Biochemist: The target is a protein kinase domain-containing protein from Pentapetalae: MDTYSFGVVLIELVTGKEAVYKQDGEEVLLAEAVFSAMEGGNVEAKLGCLIEPNLQAKNKMEFALCIIKLSLACLLQEPESRPSMAEVVSSLLKIQLDVQRSEPFFWNGFV

The starting nanobody, numbered sequentially along its chain, is: QVQLQESGGGLVQPGGSLRLSCAASGRTFSDYSMSWFRQAPGKEREFVATARWSDGRTFYADSVQGRFTVSRDNAKNTVYLQMNSLKPEDTAVYYCAIGPFGGRRFLLDYWGQGTQVTVSS

This is the structural model for those sequences.
Amino acid sequence: MDTYSFGVVLIELVTGKEAVYKQDGEEVLLAEAVFSAMEGGNVEAKLGCLIEPNLQAKNKMEFALCIIKLSLACLLQEPESRPSMAEVVSSLLKIQLDVQRSEPFFWNGFV
Amino acid sequence: QVQLQESGGGLVQPGGSLRLSCAASGRTFSDYSMSWFRQAPGKEREFVATARWSDGRTFYADSVQGRFTVSRDNAKNTVYLQMNSLKPEDTAVYYCAIGPFGGRRFLLDYWGQGTQVTVSS
Repeated sequence: MDTYSFGVVLIELVTGKEAVYKQDGEEVLLAEAVFSAMEGGNVEAKLGCLIEPNLQAKNKMEFALCIIKLSLACLLQEPESRPSMAEVVSSLLKIQLDVQRSEPFFWNGFV
Repeated sequence: QVQLQESGGGLVQPGGSLRLSCAASGRTFSDYSMSWFRQAPGKEREFVATARWSDGRTFYADSVQGRFTVSRDNAKNTVYLQMNSLKPEDTAVYYCAIGPFGGRRFLLDYWGQGTQVTVSS
């Protein structure tokens, strides 16, 4: 799986939308909508319209944002600007560690 | 606490050179990308250059390609920007930024206070 395809999987999972979806009768490119939300003002409000509702609980929103940033890095238009798979793995491990610190009861349930 | 401190800014004539430094403290950033952004008066902050941590590759905005060189010294937790053939349009506040990925503002987690670079005849 190349980095771009991984980014598509992640952004579809976090938003619950397809890579191309319809809104008000027009086709929308999911990645462009999310890029626009992250680069413009009112990020919280715009992401509230894009992120899967059950990921918007307070204890999950930070995780969703981290995954959004990773997915958008993978979806950069210039292929040479995209992260290597080593960088992707490193980012996932950092995100996993942050979840463990934020919700220690959840992870303690597996040990 | 993480702190990023830029230095090396100043006033320079067109065609001149400057070398910016950014020292990071509070943690090690050897597995993070280190980037430079700039903001001219009345304009949005724009990407300048990044040094990728994983393979050492460097990336530049088209406007500075061939004139600027970014480099890093992981032992000193420091990123540098060598700016050559400076032009008046390079006048801006230059910001050091660090995050898992470079290239876009929203990907950077840590930002410095900025250092002024002024290029005028």

Structural biologist: Every structure and binding outcome we discuss is a computed prediction, not a measurement.

Biochemist: The first step swaps the nanobody's serine 33 to aspartate, in CDR1. What does the serine touch, and what happens?

Structural biologist: It only grazes the target's Glu87. The variant is a poorer predicted binder, so the starting design remains the baseline. Asp33 finds no lasting partner, and the nanobody's Arg52 loses its hold on the target's Glu87 and Arg82. A carboxylate beside Glu87 probably brings repulsion.

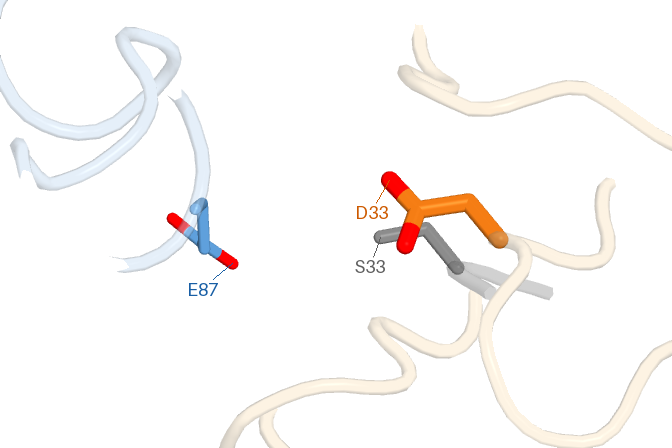
Serine 33 to aspartate near Glu87, with the old side chain gray, the new one orange and target residues blue. Here and below, any dashes link polar atoms that lie close in one sampled model; the discussion ignores those that don't recur across predictions.

Biochemist: What about phenylalanine 101 to proline, in CDR3?

Structural biologist: Phe101 nestles among the target's Leu70, Ala73, Pro83, Glu87 and Ser91. The calculation strongly disfavors the swap and gives no reliable binding geometry. Proline likely leaves this partly hydrophobic site unfilled while constraining the loop.

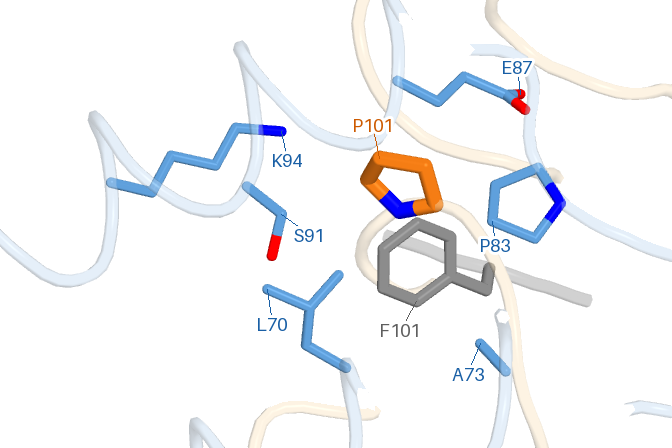
Phenylalanine 101 to proline, overlaid on the baseline pose, with target Leu70, Ala73, Pro83, Glu87 and Ser91.

Biochemist: Next come serine 54 to lysine, phenylalanine 101 to tyrosine and leucine 107 to serine, together.

Structural biologist: Ser54 in CDR2 hydrogen-bonds to the target's Glu87, Phe101 fills the site just described, and Leu107 in CDR3 leans on the target's Lys69 and Ala73. This combination is predicted to bind much worse, with no dependable placement. Making both CDR3 side chains more polar may spoil their packing, but no single swap can be blamed.

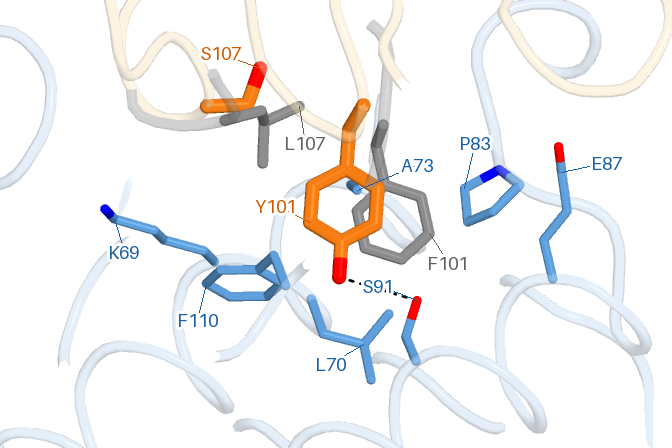
Phenylalanine 101 to tyrosine and leucine 107 to serine, with target Lys69, Leu70, Ala73 and Pro83.

Biochemist: And arginine 104 to aspartate?

Structural biologist: This CDR3 arginine forms a salt bridge with the target's Glu39 and lies against its Leu76. The variant is a far poorer predicted binder, and its position on the target is uncertain. Reversing the charge presumably turns attraction to Glu39 into repulsion.

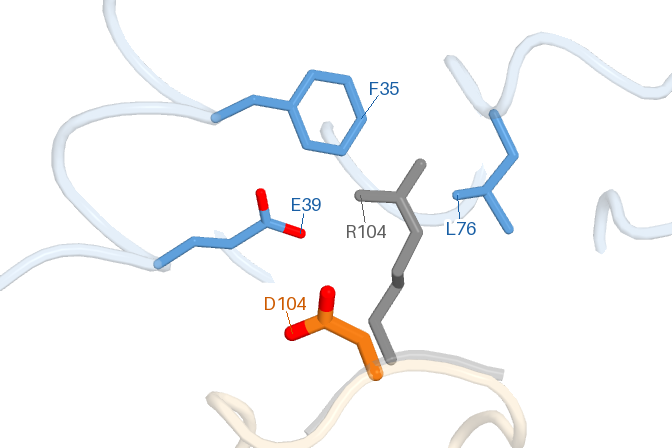
Arginine 104 to aspartate, overlaid on the baseline pose, with target Phe35, Glu39 and Leu76.

Biochemist: Suppose we combine aspartate 31 to tyrosine, arginine 104 to aspartate and phenylalanine 106 to methionine.

Structural biologist: Asp31 in CDR1 holds the target's Lys94 by a salt bridge and a backbone hydrogen bond, while Arg104 pairs with Glu39. Phe106 in CDR3 contacts the target's Phe35, Met38, Glu39 and Leu72, and its backbone hydrogen-bonds to Lys69. The set is heavily disfavored by the calculation, with no trustworthy complex. Asp104 does that much alone, so we learn little about the other swaps.

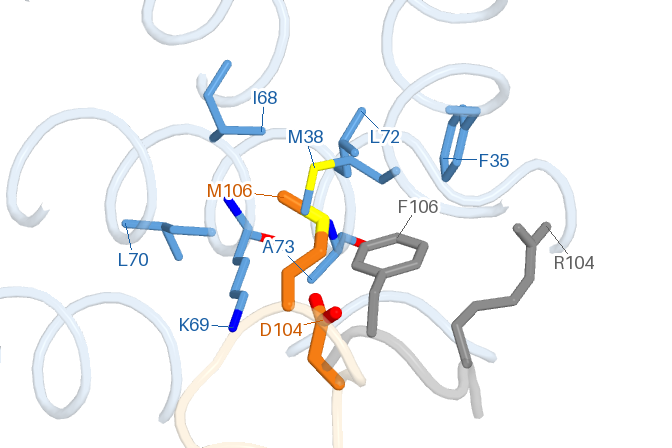
Phenylalanine 106 to methionine and arginine 104 to aspartate, overlaid on the baseline pose, with target Phe35, Met38, Lys69 and Leu72.

Biochemist: How about serine 54 to glycine, phenylalanine 106 to serine and aspartate 109 to glutamate?

Structural biologist: Ser54 bonds to the target's Glu87, Phe106 covers the patch around its Phe35 and Leu72, and Asp109 in CDR3 just brushes its Lys69. The result is predicted to bind worse. Gly54 reaches Glu87 through its backbone, and Glu109 has no stable contact. Ser106 hydrogen-bonds to the target's Glu39 and still touches Met38, but leaves Phe35 and Leu72. That lost hydrophobic cover may matter, though the swaps aren't separated.

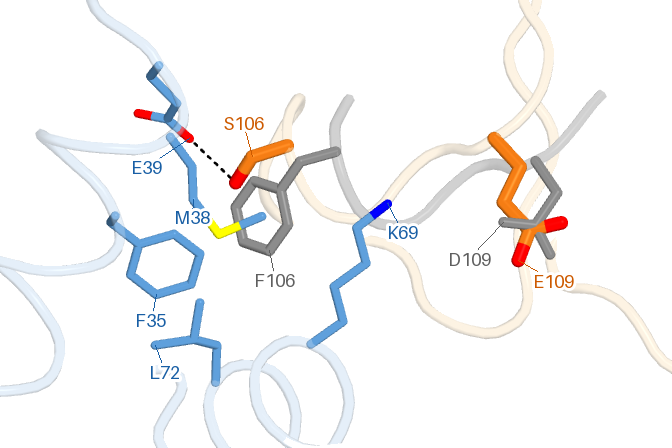
Phenylalanine 106 to serine and aspartate 109 to glutamate, with target Phe35, Met38, Glu39, Lys69 and Leu72.

Biochemist: What does arginine 104 to leucine do?

Structural biologist: It replaces the side chain that meets the target's Glu39 and Leu76, and the calculation disfavors it. Leu104 only skims the target's Phe35 and Leu76, and the nanobody's Phe106 also loses touch with Glu39. Such light hydrophobic contact apparently cannot repay the missing salt bridge.

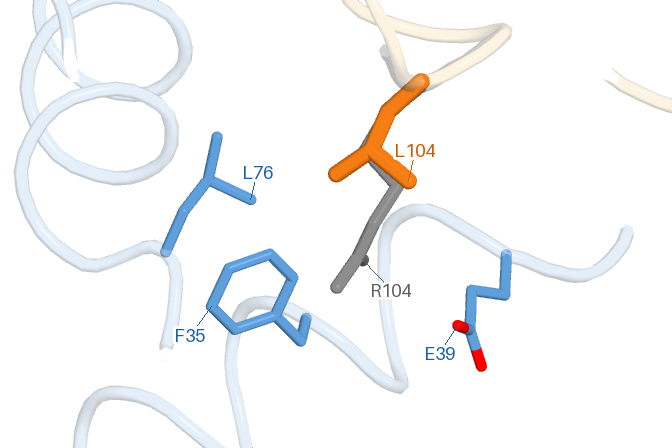
Arginine 104 to leucine, with target Phe35, Glu39 and Leu76.

Biochemist: And arginine 104 to alanine?

Structural biologist: The starting point is the same arginine, on the target's Glu39 and Leu76. Alanine also gives a poorer predicted binder. It scarcely reaches Leu76, and the nanobody's Phe106 loses its Glu39 contact and its backbone bond to Lys69. Arginine may therefore steady the loop as well as supply charge.

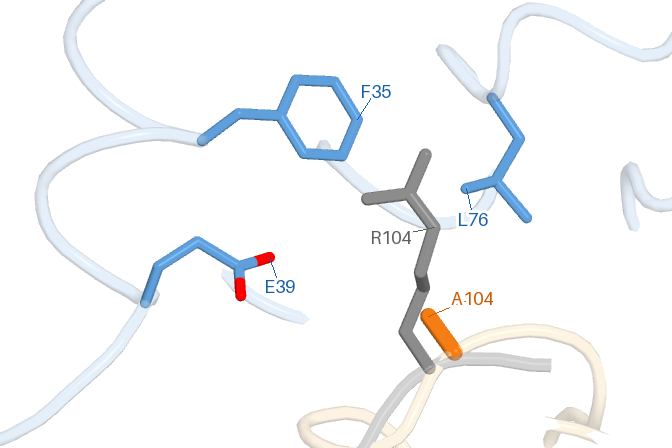
Arginine 104 to alanine, with target Phe35, Glu39 and Leu76.

Biochemist: Now take phenylalanine 106 to aspartate.

Structural biologist: The ring sits against the target's Phe35, Met38, Glu39 and Leu72. With aspartate, the nanobody is predicted to bind far worse, and no convincing arrangement emerges. A negative charge probably suits neither the hydrophobic patch nor Glu39 at its edge.

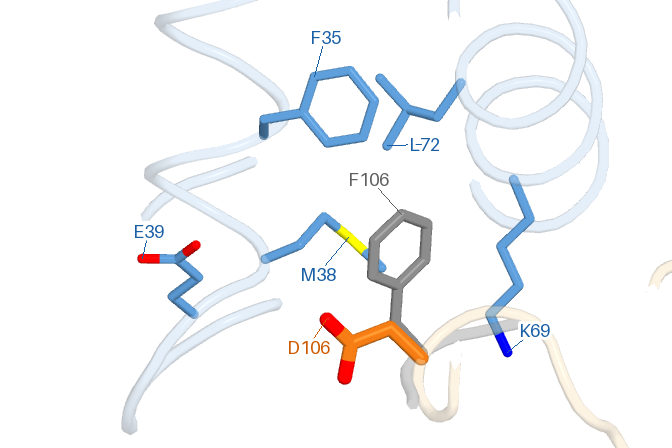
Phenylalanine 106 to aspartate, with target Phe35, Met38, Glu39, Lys69 and Leu72.

Biochemist: What about tryptophan 53 to tyrosine, in CDR2?

Structural biologist: Trp53 rests on a target helix at Glu87 and Ser90. The swap is favored by the calculation and becomes the baseline. Tyr53 keeps those contacts and adds a hydrogen bond to Ser90, while the nanobody's Phe59 gains contact with the target's Ser81. A ring with a hydroxyl seems to suit this polar surface, even though the nanobody's Asp55 now sits near the like-charged Glu87.

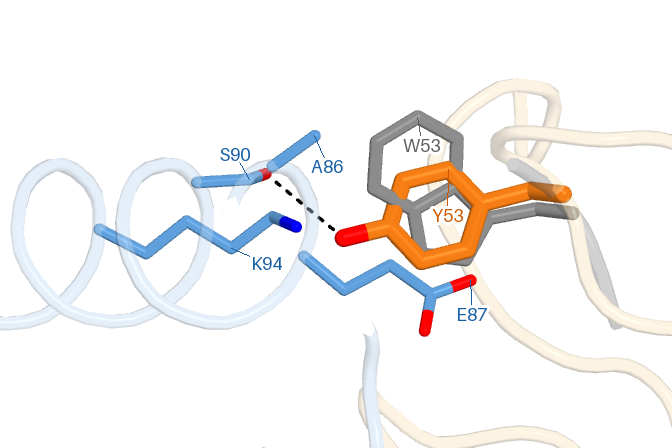
Tryptophan 53 to tyrosine, with target Ala86, Glu87, Ser90 and Lys94.

Biochemist: With Tyr53 in place, how does phenylalanine 106 to isoleucine fare?

Structural biologist: Phe106 still spans the target's Phe35, Met38, Glu39 and Leu72. Isoleucine makes a much poorer predicted binder. It keeps those contacts except Leu72, and the nanobody's Tyr53 stops packing against Ser90. New salt bridges, such as the nanobody's Asp109 with the target's Lys69, don't compensate. A ring's reach may matter here, although the contacts don't fully explain so large a drop.

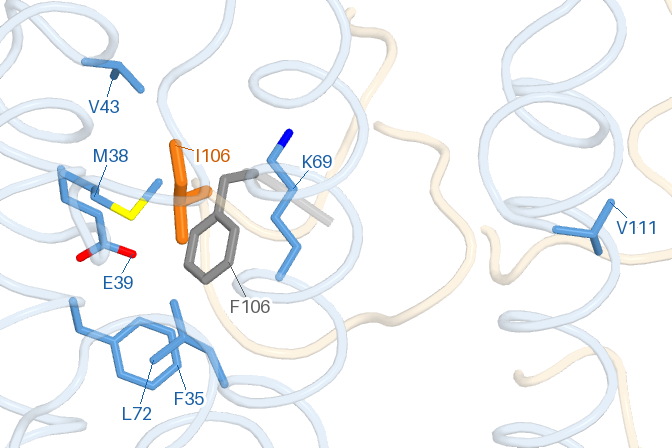
Phenylalanine 106 to isoleucine, with target Phe35, Met38, Glu39 and Leu72.

Biochemist: And arginine 104 to leucine on this baseline?

Structural biologist: Here Arg104 lies along the target's Phe35 and Leu76 and pairs with Glu39. The calculation strongly disfavors the swap, and this time the docking is unresolved. Losing the salt bridge is again the likely cause, though it's unclear why the cost is greater now.

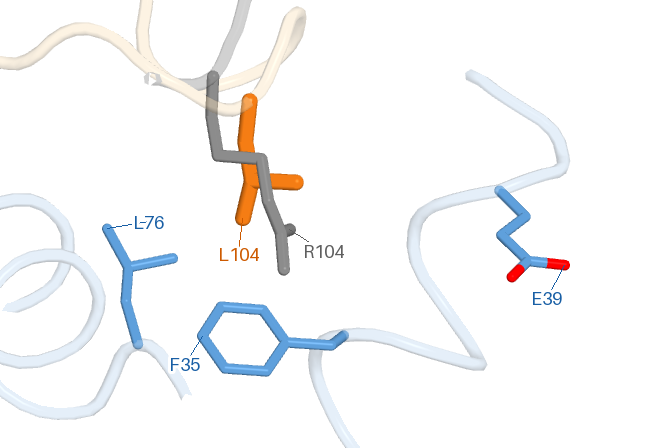
Arginine 104 to leucine in the Tyr53 design, with target Phe35, Glu39 and Leu76.

Biochemist: Consider arginine 52 to aspartate, arginine 104 to leucine and aspartate 109 to phenylalanine.

Structural biologist: Arg52 in CDR2 forms a salt bridge with the target's Glu87 and hydrogen-bonds to the backbone of its Glu80 and Arg82. Arg104 holds Glu39, and Asp109 is only fleetingly near Lys69. This variant is predicted to bind much worse, without a credible binding mode. Asp52 might repel Glu87, but Leu104 alone could account for the result.

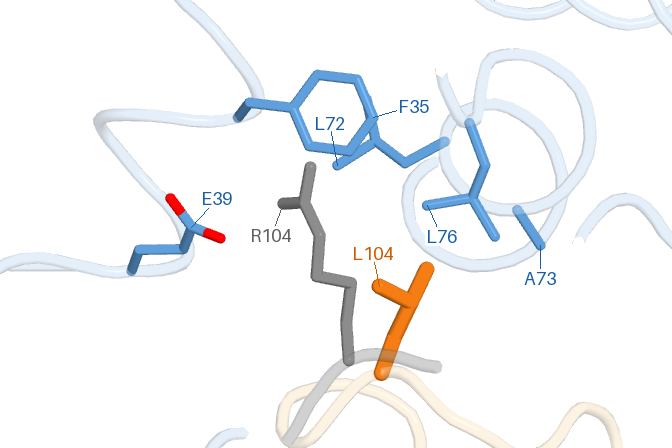
Arginine 104 to leucine in the combined variant, overlaid on the baseline pose, with target Phe35, Glu39 and Leu76.

Biochemist: What happens with leucine 107 to glutamate?

Structural biologist: Leu107 lies against the target's Lys69 and Ala73. Glutamate yields a far poorer predicted binder that cannot be placed with confidence. The nearby lysine might seem a natural partner, but the leucine probably uses its hydrocarbon stem and the alanine's methyl group, a poor surface for a carboxylate.

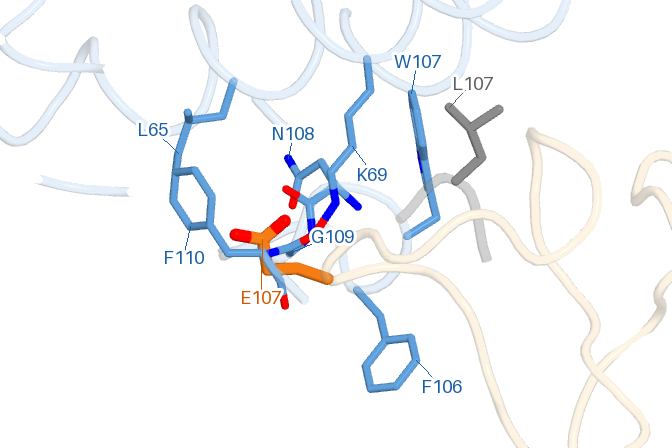
Leucine 107 to glutamate, overlaid on the baseline pose, with target Leu65, Lys69 and Phe110.

Biochemist: And serine 33 to tyrosine?

Structural biologist: In this baseline, Ser33 has no persistent target contact. The tyrosine variant is predicted to bind better and is carried forward. Tyr33 reaches the target's Pro83 and Glu87 and hydrogen-bonds to the latter. The nanobody's Tyr53 also gains hydrogen bonds to Glu87, while Arg52 loses its salt bridge there. Tyrosine likely fills unused space and offers a hydrogen-bond donor where aspartate offered a like charge.

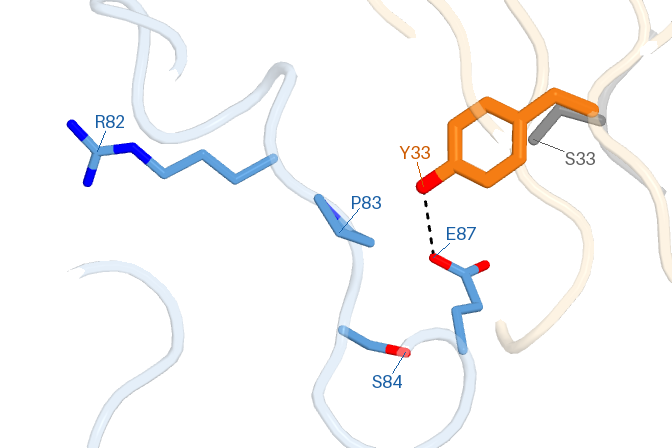
Serine 33 to tyrosine, with target Arg82, Pro83, Ser84 and Glu87.

Biochemist: How about arginine 52 to methionine, arginine 105 to tyrosine and phenylalanine 106 to tryptophan?

Structural biologist: Arg52 now touches the target's Glu87 and bonds to its Arg82 backbone. Arg105 in CDR3 has no regular partner, and Phe106 covers the target's Phe35, Met38, Glu39 and Leu72. The calculation favors this set, making it the baseline. Met52 settles against the target's Ser81, while the nanobody's Arg57 takes over the Arg82 bond and forms a salt bridge with Glu87. Tyr105 only lightly meets the target's Met38, Glu39 and Gly40. Trp106 covers the hydrophobic patch, hydrogen-bonds to Glu39 and bonds through its backbone to Lys69. An indole plausibly suits that mixed surface, but the credit belongs to the swaps jointly.

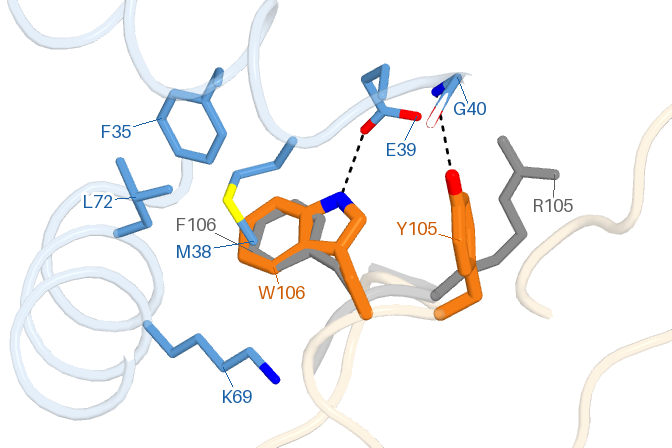
Phenylalanine 106 to tryptophan and arginine 105 to tyrosine, with target Phe35, Met38, Glu39, Gly40, Lys69 and Leu72.

Biochemist: Which design is best overall?

Structural biologist: That one, carrying Tyr33, Met52, Tyr53, Tyr105 and Trp106. It is a far better predicted binder than the start, with a confidently modelled interface. Its sequence is: QVQLQESGGGLVQPGGSLRLSCAASGRTFSDYYMSWFRQAPGKEREFVATAMYSDGRTFYADSVQGRFTVSRDNAKNTVYLQMNSLKPEDTAVYYCAIGPFGGRYWLLDYWGQGTQVTVSS

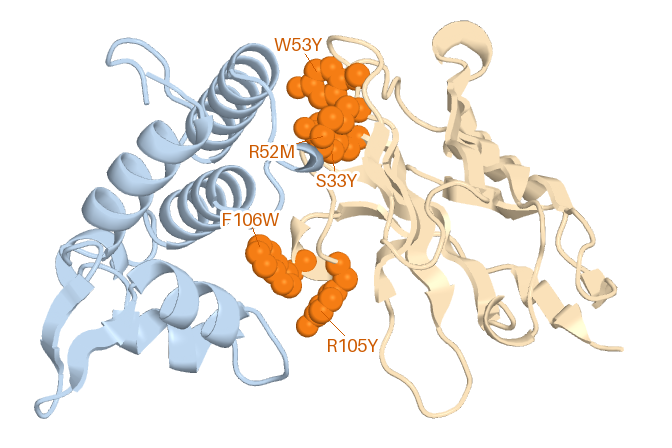
The whole final complex, with the target pale blue, the nanobody pale orange and the changed side chains as orange spheres.

Biochemist: So what does this target want from a binder?

Structural biologist: In CDR3, the predictions favor phenylalanine at 101 against the target's Leu70, Ala73 and Pro83, arginine at 104 for its Glu39, a large aromatic at 106 across its Phe35, Met38 and Leu72, and leucine at 107 beside its Lys69 and Ala73.

Around the target's Glu87 and Ser90, they favor hydrogen-bond donors: the nanobody's Tyr33 and Tyr53, supported by Ser54 and Arg57. The nanobody's Asp31 and Tyr32 still meet the target's Lys94, though neither is tested alone.

They disfavor acidic side chains at nanobody positions 33, 104, 106 and 107, proline at 101, leucine or alanine at 104, and trading the ring at 106 for isoleucine.